The starting design is a 64-residue minibinder that lays its second and third helices, and the loop between them, against a mostly helical face of ribonuclease VapC from Acidobacteriota.

Target sequence: MSVLEPEAPDFLDTNILVYAWDSGSPAKQRVARELLTRAIAGEMMISAQVLGEFTATLLHKLRPQVAAQEVKLLLGVLEPIRRVATDAATVRRALDAHLEYGLHFYDGMIVAAAELGGCRRIFSEDLNAGQSYFGVTVENPFRA

Starting binder: EFDKKLEDILKEYGGKDNKDLKRIFKMLMDMFEDSEPDLDKKKIFKAQKRLLKAIKKILKELKK

Folding the sequences together gives this model.
């Protein structure tokens, strides 16, 4: 019988966070909110890139758009989520991901951050589900 | 309960007229209201505790 491993964290890509606040897809919102609950409980990590992309999406793409003051409060809600601290070494690693796997640079940045944080898995709708990058597996939580 | 604690925070920080804060608190209440049976109650409570602490912290900073 398998034992649940006390484990490497999971990494949340931006689209998961956006679905948690976007009422346009209720089924995806429910799944995203479950993941957000686990992230706030300490099971997952994000990076500054994820927060920046979340912010830009709420400010510019979501309808209705979210005002900057409200986005600041939402970022406060996300404060308990564990962070991967990224820097120039992360950028160089993203280039390694681009070279080895053909990822677009900013997807390589997500992968590099997840690797740096010691994550075993990235939850993402946009990255290729089932693929492994530097030992980090992508899972699409909305599949079906 | 979490909803009651959020309402108390809203009263304490004078946020009764703060439209953005009310909308965020409603989203948070809705987030936990739809909990599925397969989500661990212990994780929900841990998340709620962490959220309340974070919310109080950011509101104190914004009030100054």
């Amino acid at each position: 019988m398998s034992v649940l491993e006390p484990e490497a964290p999971d990494f949340l890509d931006t689209n998961i966070l956006v679905y948690a606040w976007d009422s346009g897809s209720p089924a995806k919102q429910r799944v995203a909110r479950e993941l957000l609950t686990r992230a706030i409980a300490g099971e997952m990590m994000i990076s500054a890139q994820v927060l920046g992309e979340f912010t830009a999406t709420l400010l510019h793409k979501l309808r209705p758009q979210v005002a900057a003051q409200e986005v600041k409060l939402l970022l406060g809600v996300l404060e308990p989520i564990r962070r991967v601290a990224t820097d120039a070494a992360t950028v160089r690693r993203a280039l390694d991901a681009h070279l080895e796997y053909g990822l677009h640079f900013y997807d390589g940045m997500i992968v590099a951050a997840a690797e740096l944080g010691g994550c075993r898995r990235i939850f993402s709708e946009d990255l290729n589900a089932g693929q492994s990058y530097f030992g980090v597996t992508v899972e699409n939580p909305f599949r079906a | 309960e979490f909803d009651k604690k959020l309402e108390d925070i809203l009263k304490e920080y004078g946020g009764k007229d703060n439209k953005d804060l009310k909308r965020i608190f409603k989203m948070l209440m809705d987030m936990f209201e739809d909990s599925e049976p397969d989500l661990d109650k212990k994780k929900i409570f841990k998340a709620q505790k962490r959220l309340l602490k974070a919310i109080k912290k950011i509101l104190k900073e914004l009030k100054k």

Binder Ile24, Met27, Leu28, Met31, Ala47 and Leu51 cover a hydrophobic patch that includes target Trp21, Leu36, Ile40, Leu73, Leu74 and Val77. Around it, binder Arg23, Glu36 and Lys43 form salt bridges with target Glu70, Arg30 and Glu43, respectively.

All structures here, and every gain, loss or tie in binding, are computed rather than measured. Each mutant is built on and compared with the template, meaning the most favorable design up to that point.

## Position 32

The binder with p.Phe32Asn should bind less avidly than the template. Phe32, in helix 2, rests against target Thr37, whereas Asn finds no lasting partner. Binder Leu28 also loses target Val77. The small, polar amide probably cannot replace the nonpolar cover the ring provides.

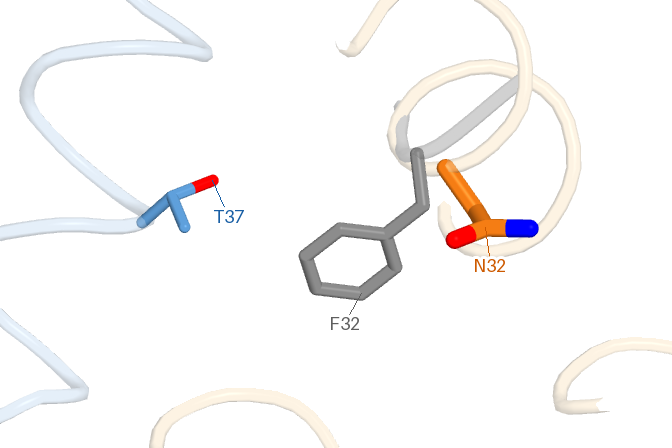
Binder p.Phe32Asn beside target Thr37, with the old side chain in gray, the new one in orange and target residues in blue. These views use one predicted model apiece and draw its polar contacts as dashes; the text follows the consensus of the predictions, so the two can differ.

## Alanine at 30

Computed for p.Asp30Ala: essentially unaltered binding. Asp30, also in helix 2, only grazes target Arg33, and Ala does the same. The carboxylate seems dispensable, at least when its replacement sits comfortably in a helix. The template keeps Asp.

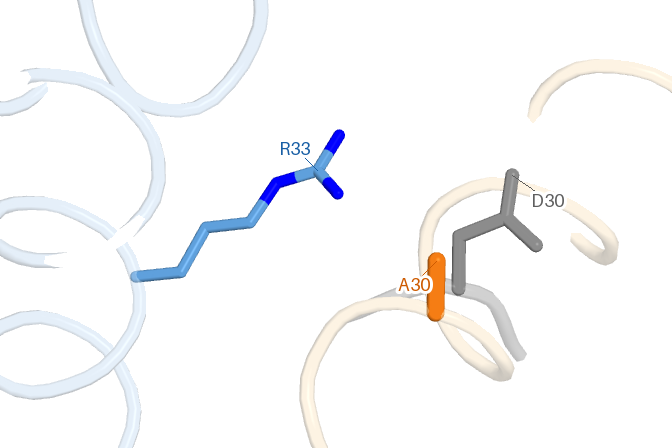
Binder p.Asp30Ala near target Arg33.

## Glutamate at 31

The mutation p.Met31Glu makes predicted binding much weaker. Met31 reaches from helix 2 to target Arg33 and Leu36. With Glu, the complex cannot be modelled reliably, so there are no new contacts to interpret. Burying a charge beside the target leucine is a plausible cost, even with an arginine nearby.

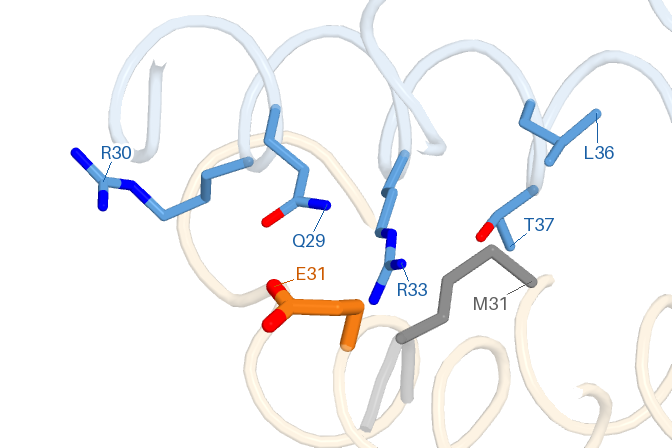
Binder p.Met31Glu among target Gln29, Arg30, Arg33, Leu36 and Thr37.

## Glutamate at 30

With p.Asp30Glu, the binder is predicted to hold the target about as firmly as before. The extra methylene turns a glancing contact with target Arg33 into a salt bridge. Ion pairs at an interface edge often earn little, because both partners are already well hydrated, which may explain the tie. The template is unchanged.

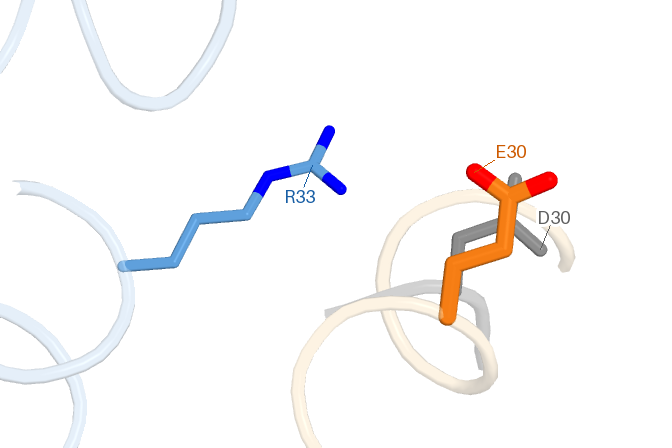
Binder p.Asp30Glu with target Arg33.

## Position 23

Putting p.Arg23Lys in the binder is expected to leave affinity roughly intact. Lys preserves the salt bridge from helix 2 to target Glu70 and also lies against that side chain. Either long, positive residue appears to serve, and Arg stays.

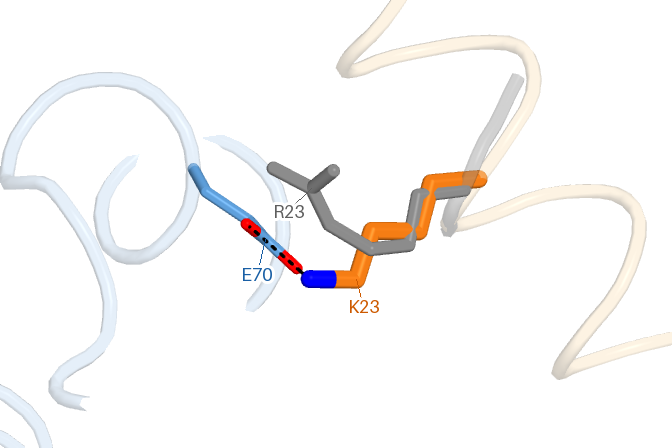
Binder p.Arg23Lys with target Glu70.

## Positions 43 and 46

The binder with p.Lys43Asn/p.Lys46Arg should bind more avidly than the template. Both sites are in helix 3. Lys43 pairs with target Glu43 but sits close to the positive target Arg38. Asn hydrogen-bonds to that glutamate without the like-charge encounter, and touches target Ala41. Arg46 stays against target Ala41, though it lacks the lysine's hydrogen bond to the backbone there.

Relief of repulsion is a reasonable explanation, but neither mutation is tested alone, so the credit is shared. Both enter the template.

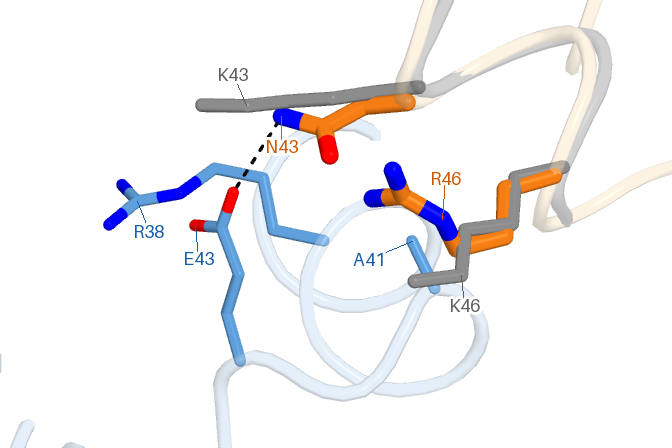
Binder p.Lys43Asn/p.Lys46Arg with target Arg38, Ala41 and Glu43.

## Asparagine at 50

Computed for p.Arg50Asn: tighter binding. Arg50, in helix 3, spreads over target Ile40, Ala41 and Pro80 and hydrogen-bonds to the backbone of the first two. Asn keeps the bond to target Ile40 and the contact with target Pro80.

Across the interface, binder Asp34 now meets target Arg30 and forms a salt bridge with target Arg33, while binder Glu36 loses its bridge to target Arg30. A compact side chain that still reaches the backbone may let the helices settle more favorably. Asn50 joins the template.

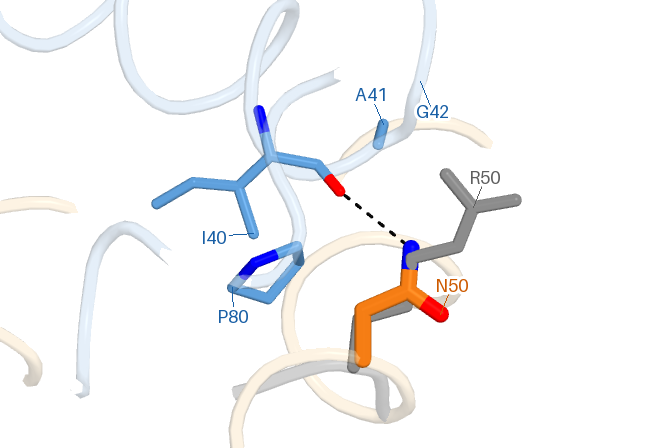
Binder p.Arg50Asn beside target Ile40, Ala41, Gly42 and Pro80.

## Leucine at 31

The mutation p.Met31Leu makes predicted binding far weaker. Leu still touches target Arg33 but misses target Leu36, and binder Ser35 loses its hydrogen bonds to target Thr37 and the backbone of target Arg33. Hydrophobicity alone is apparently insufficient: the shorter, branched leucine does not seem to reach where a flexible methionine can.

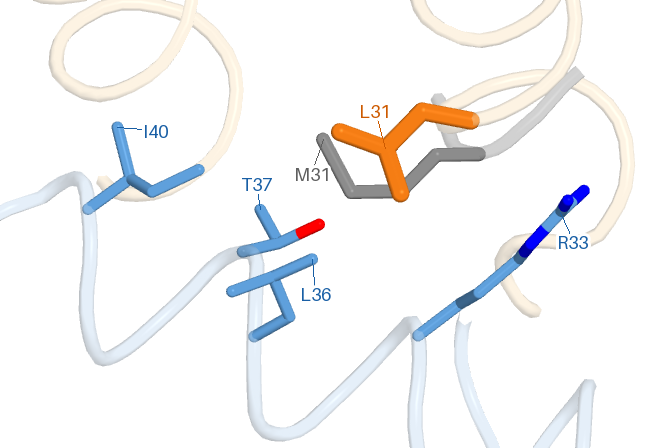
Binder p.Met31Leu among target Arg33, Leu36, Thr37 and Ile40.

## Asparagine at 30

With p.Asp30Asn, the modelled binder holds the target less firmly. Asn has no persistent target contact, and binder Asp34 loses target Arg30 and Arg33, salt bridge included. Charge loss alone is an unsatisfying explanation, since Ala is tolerated, albeit on an earlier template. Asn both removes the charge and favors helices poorly, and that combination may matter.

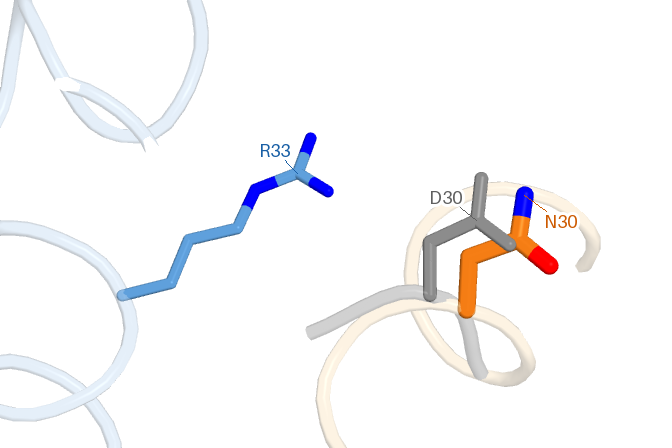
Binder p.Asp30Asn near target Arg33.

## Positions 43 and 54

Introducing p.Asn43Arg/p.Ala54Glu is expected to lower affinity sharply. Arg43 makes a salt bridge with target Glu43 but returns a positive charge to the side of target Arg38. Further along helix 3, Glu54 keeps the alanine's contact with target Pro80 and also meets target Glu79, another acid. Binder Asp34 loses contact with target Arg30 and Arg33. Either like-charge pairing could be costly, and this mutant cannot separate them.

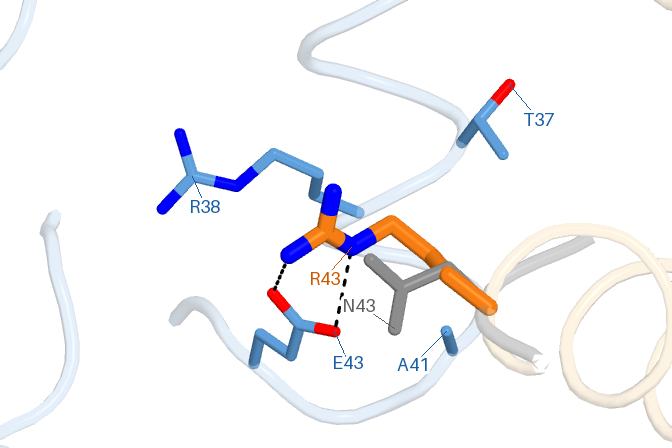
Binder p.Asn43Arg with target Thr37, Arg38, Ala41 and Glu43.

## Position 34

The binder with p.Asp34Glu should bind less avidly than the template. Glu retains the salt bridge to target Arg33 but loses the aspartate's close fit against target Arg30 and Arg33. Neighboring binder Ser35 also gives up its hydrogen bonds. The charge is the same, so the extra length probably disturbs the seating of this end of helix 2.

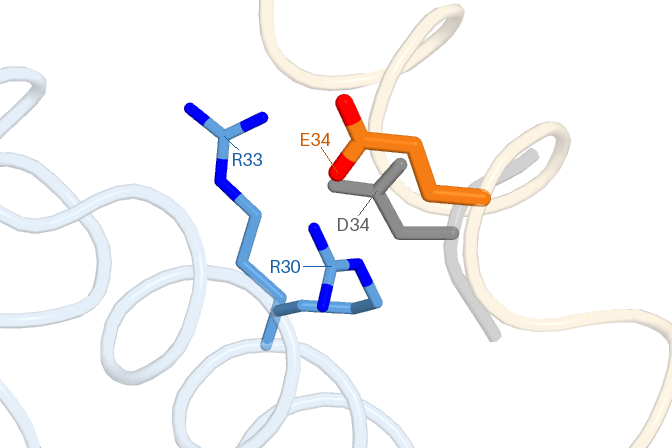
Binder p.Asp34Glu with target Arg30 and Arg33.

## Position 21

Computed for p.Leu21Met: weaker binding. Both side chains touch target Leu73 from early in helix 2, so the local contacts do not explain the drop. Farther away, binder Asp34 loses its salt bridge to target Arg33, which might reflect a shift of the helix.

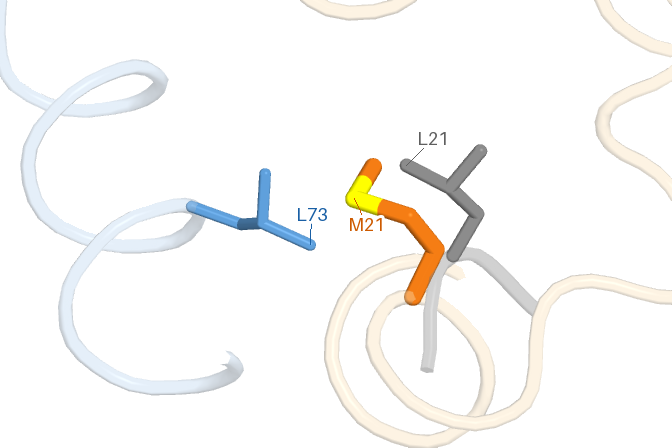
Binder p.Leu21Met against target Leu73.

## Alanine at 31

The mutation p.Met31Ala makes predicted binding much weaker. Like Leu, Ala keeps target Arg33 and loses target Leu36. Other contacts rearrange, with binder Phe32 picking up target Ile40 as binder Leu51 leaves it, but this does not compensate. Taken together, the Glu, Leu and Ala mutants suggest a site that needs both length and nonpolar character.

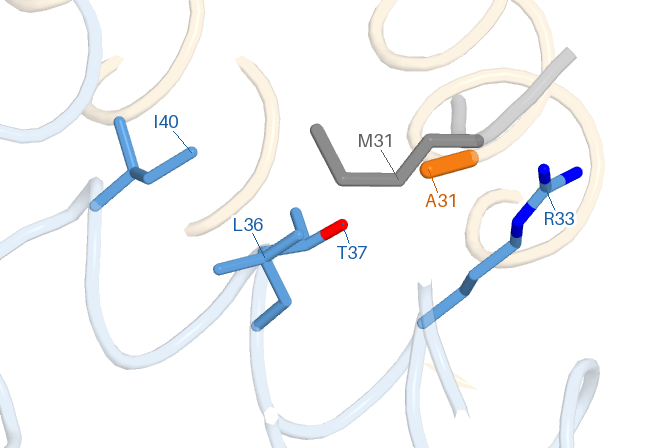
Binder p.Met31Ala among target Arg33, Leu36, Thr37 and Ile40.

## Tyrosine at 50

With p.Asn50Tyr, the binder is predicted to hold the target far less firmly. The ring covers target Ile40, Ala41 and Pro80, but the hydrogen bond to the target Ile40 backbone disappears. Binder Asp34 loses both target arginines, and binder Glu36 pairs with target Arg30 again, much as it does with Arg50. Bulk at this position seems to favor a poorer seating, and Tyr also lacks the backbone bond that both Arg and Asn make.

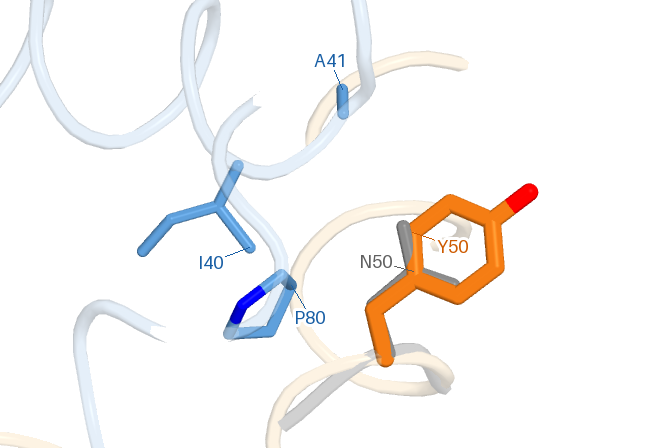
Binder p.Asn50Tyr against target Ile40, Ala41 and Pro80.

## Glycine at 30

Placing p.Asp30Gly in the binder is expected to reduce affinity greatly. Only a marginal contact with target Arg33 is lost directly, but binder Asp34 and Ser35 also lose their polar links to that residue. Glycine's flexibility probably destabilizes helix 2. That would fit the whole series here, with helix-friendly Ala and Glu tolerated, Asn unfavorable and Gly more so, although the two pairs use different templates.

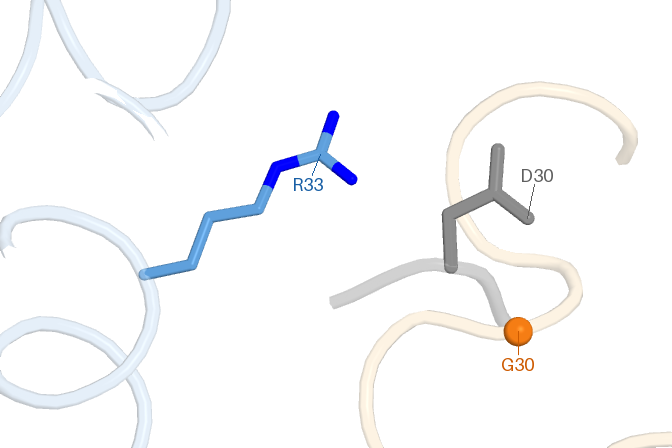
Binder p.Asp30Gly near target Arg33.

## Position 47

The binder with p.Ala47Pro should bind far less avidly than the template. Ala47 nestles among target Thr37, Ile40 and Ala41, while the Pro mutant yields no trustworthy bound arrangement. Proline cannot donate a helical backbone hydrogen bond, so it likely distorts helix 3 just where it approaches the target closely.

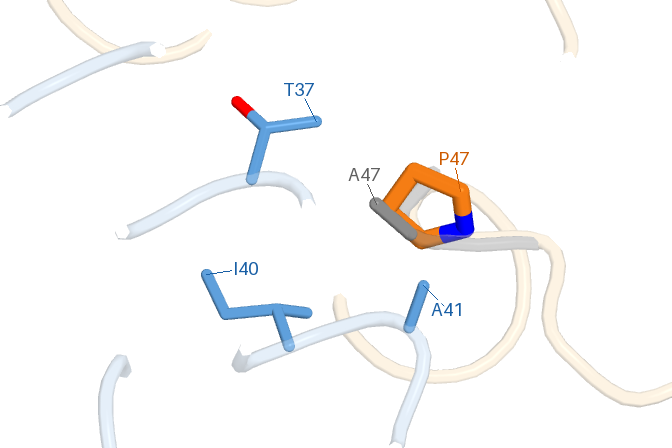
Binder p.Ala47Pro with target Thr37, Ile40 and Ala41.

## Positions 23 and 46

Computed for p.Arg23Leu/p.Arg46Lys: much weaker binding. Leu23 cannot form the arginine's salt bridge and only brushes target Glu70, while Lys46 touches target Ala41 as Arg does. Binder Asp34 also loses its bridge to target Arg33. The missing charge at 23 is the more visible change, but the return to Lys46 could contribute too.

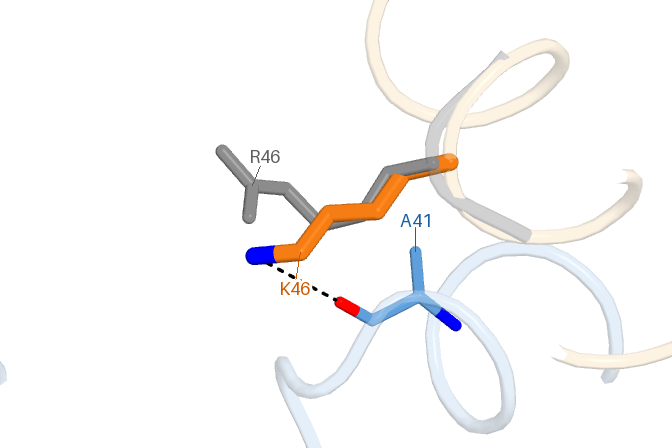
Binder p.Arg46Lys beside target Ala41.

## Position 27

The mutation p.Met27Phe makes predicted binding stronger. In the template, Met27 reaches from helix 2 to target Trp21 and Arg33. Phe keeps both and adds target Ala20, Leu36 and Leu74. Binder Ile24 trades target Leu73 for target Trp21 and Val77, and binder Met31 gains target Ile40. The broad, rigid ring appears to fill a hydrophobic hollow that methionine only partly occupies. Phe27 is kept.

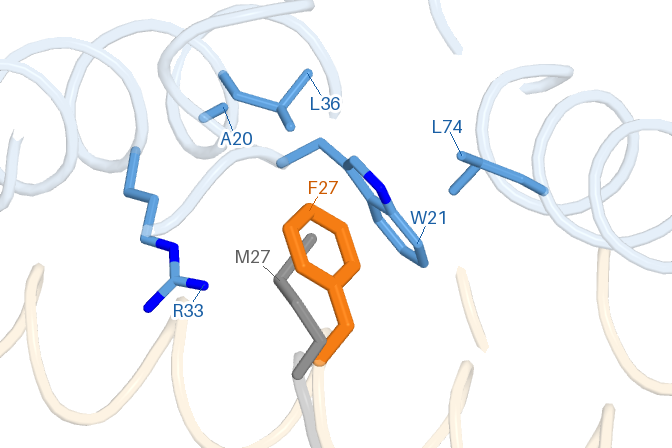
Binder p.Met27Phe among target Ala20, Trp21, Arg33, Leu36 and Leu74.

## The resulting design

The best design overall carries p.Met27Phe/p.Lys43Asn/p.Lys46Arg/p.Arg50Asn. It is predicted to bind far more strongly than the starting design, with a confidently modelled interface.

Final binder: EFDKKLEDILKEYGGKDNKDLKRIFKFLMDMFEDSEPDLDKKNIFRAQKNLLKAIKKILKELKK

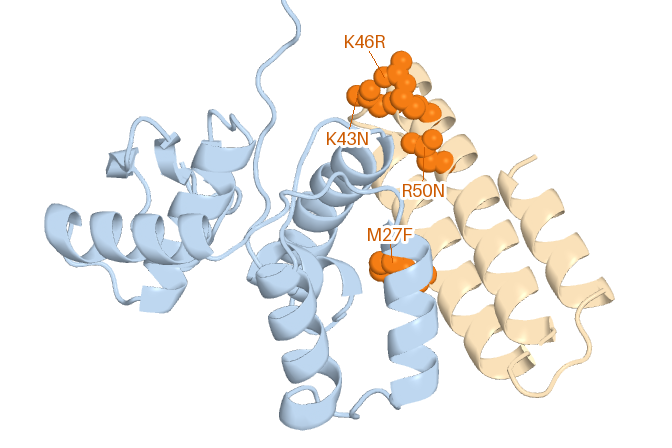
The final complex, with the target in pale blue, the binder in pale orange and the side chains that differ from the start as orange spheres.

## What this target wants

The predictions favor a closely fitted hydrophobic center: an aromatic ring at binder position 27 beside target Trp21 and Leu74, and a long, flexible methionine at 31 reaching target Leu36 and Ile40. They also favor keeping binder Leu21 against target Leu73, Phe32 against target Thr37, and the small Ala47 where helix 3 comes close.

At the rim, they favor Arg or Lys at binder position 23 opposite target Glu70, the short acid Asp34 at target Arg30 and Arg33, and a compact Asn50 bonding to the target Ile40 backbone. Binder Asn43 and Arg46 are supported as a pair. Position 30 seems to matter mainly for holding the binder's helix together.

The changes to avoid, on these predictions, are charged or shorter side chains at binder position 31, a bulky ring at 50, glycine or proline within the contacting helices, and probably like charges facing target Arg38 or Glu79. An added salt bridge or a wider contact is no guarantee of a predicted gain, especially if binder Asp34 and Ser35 lose their hold around target Arg33.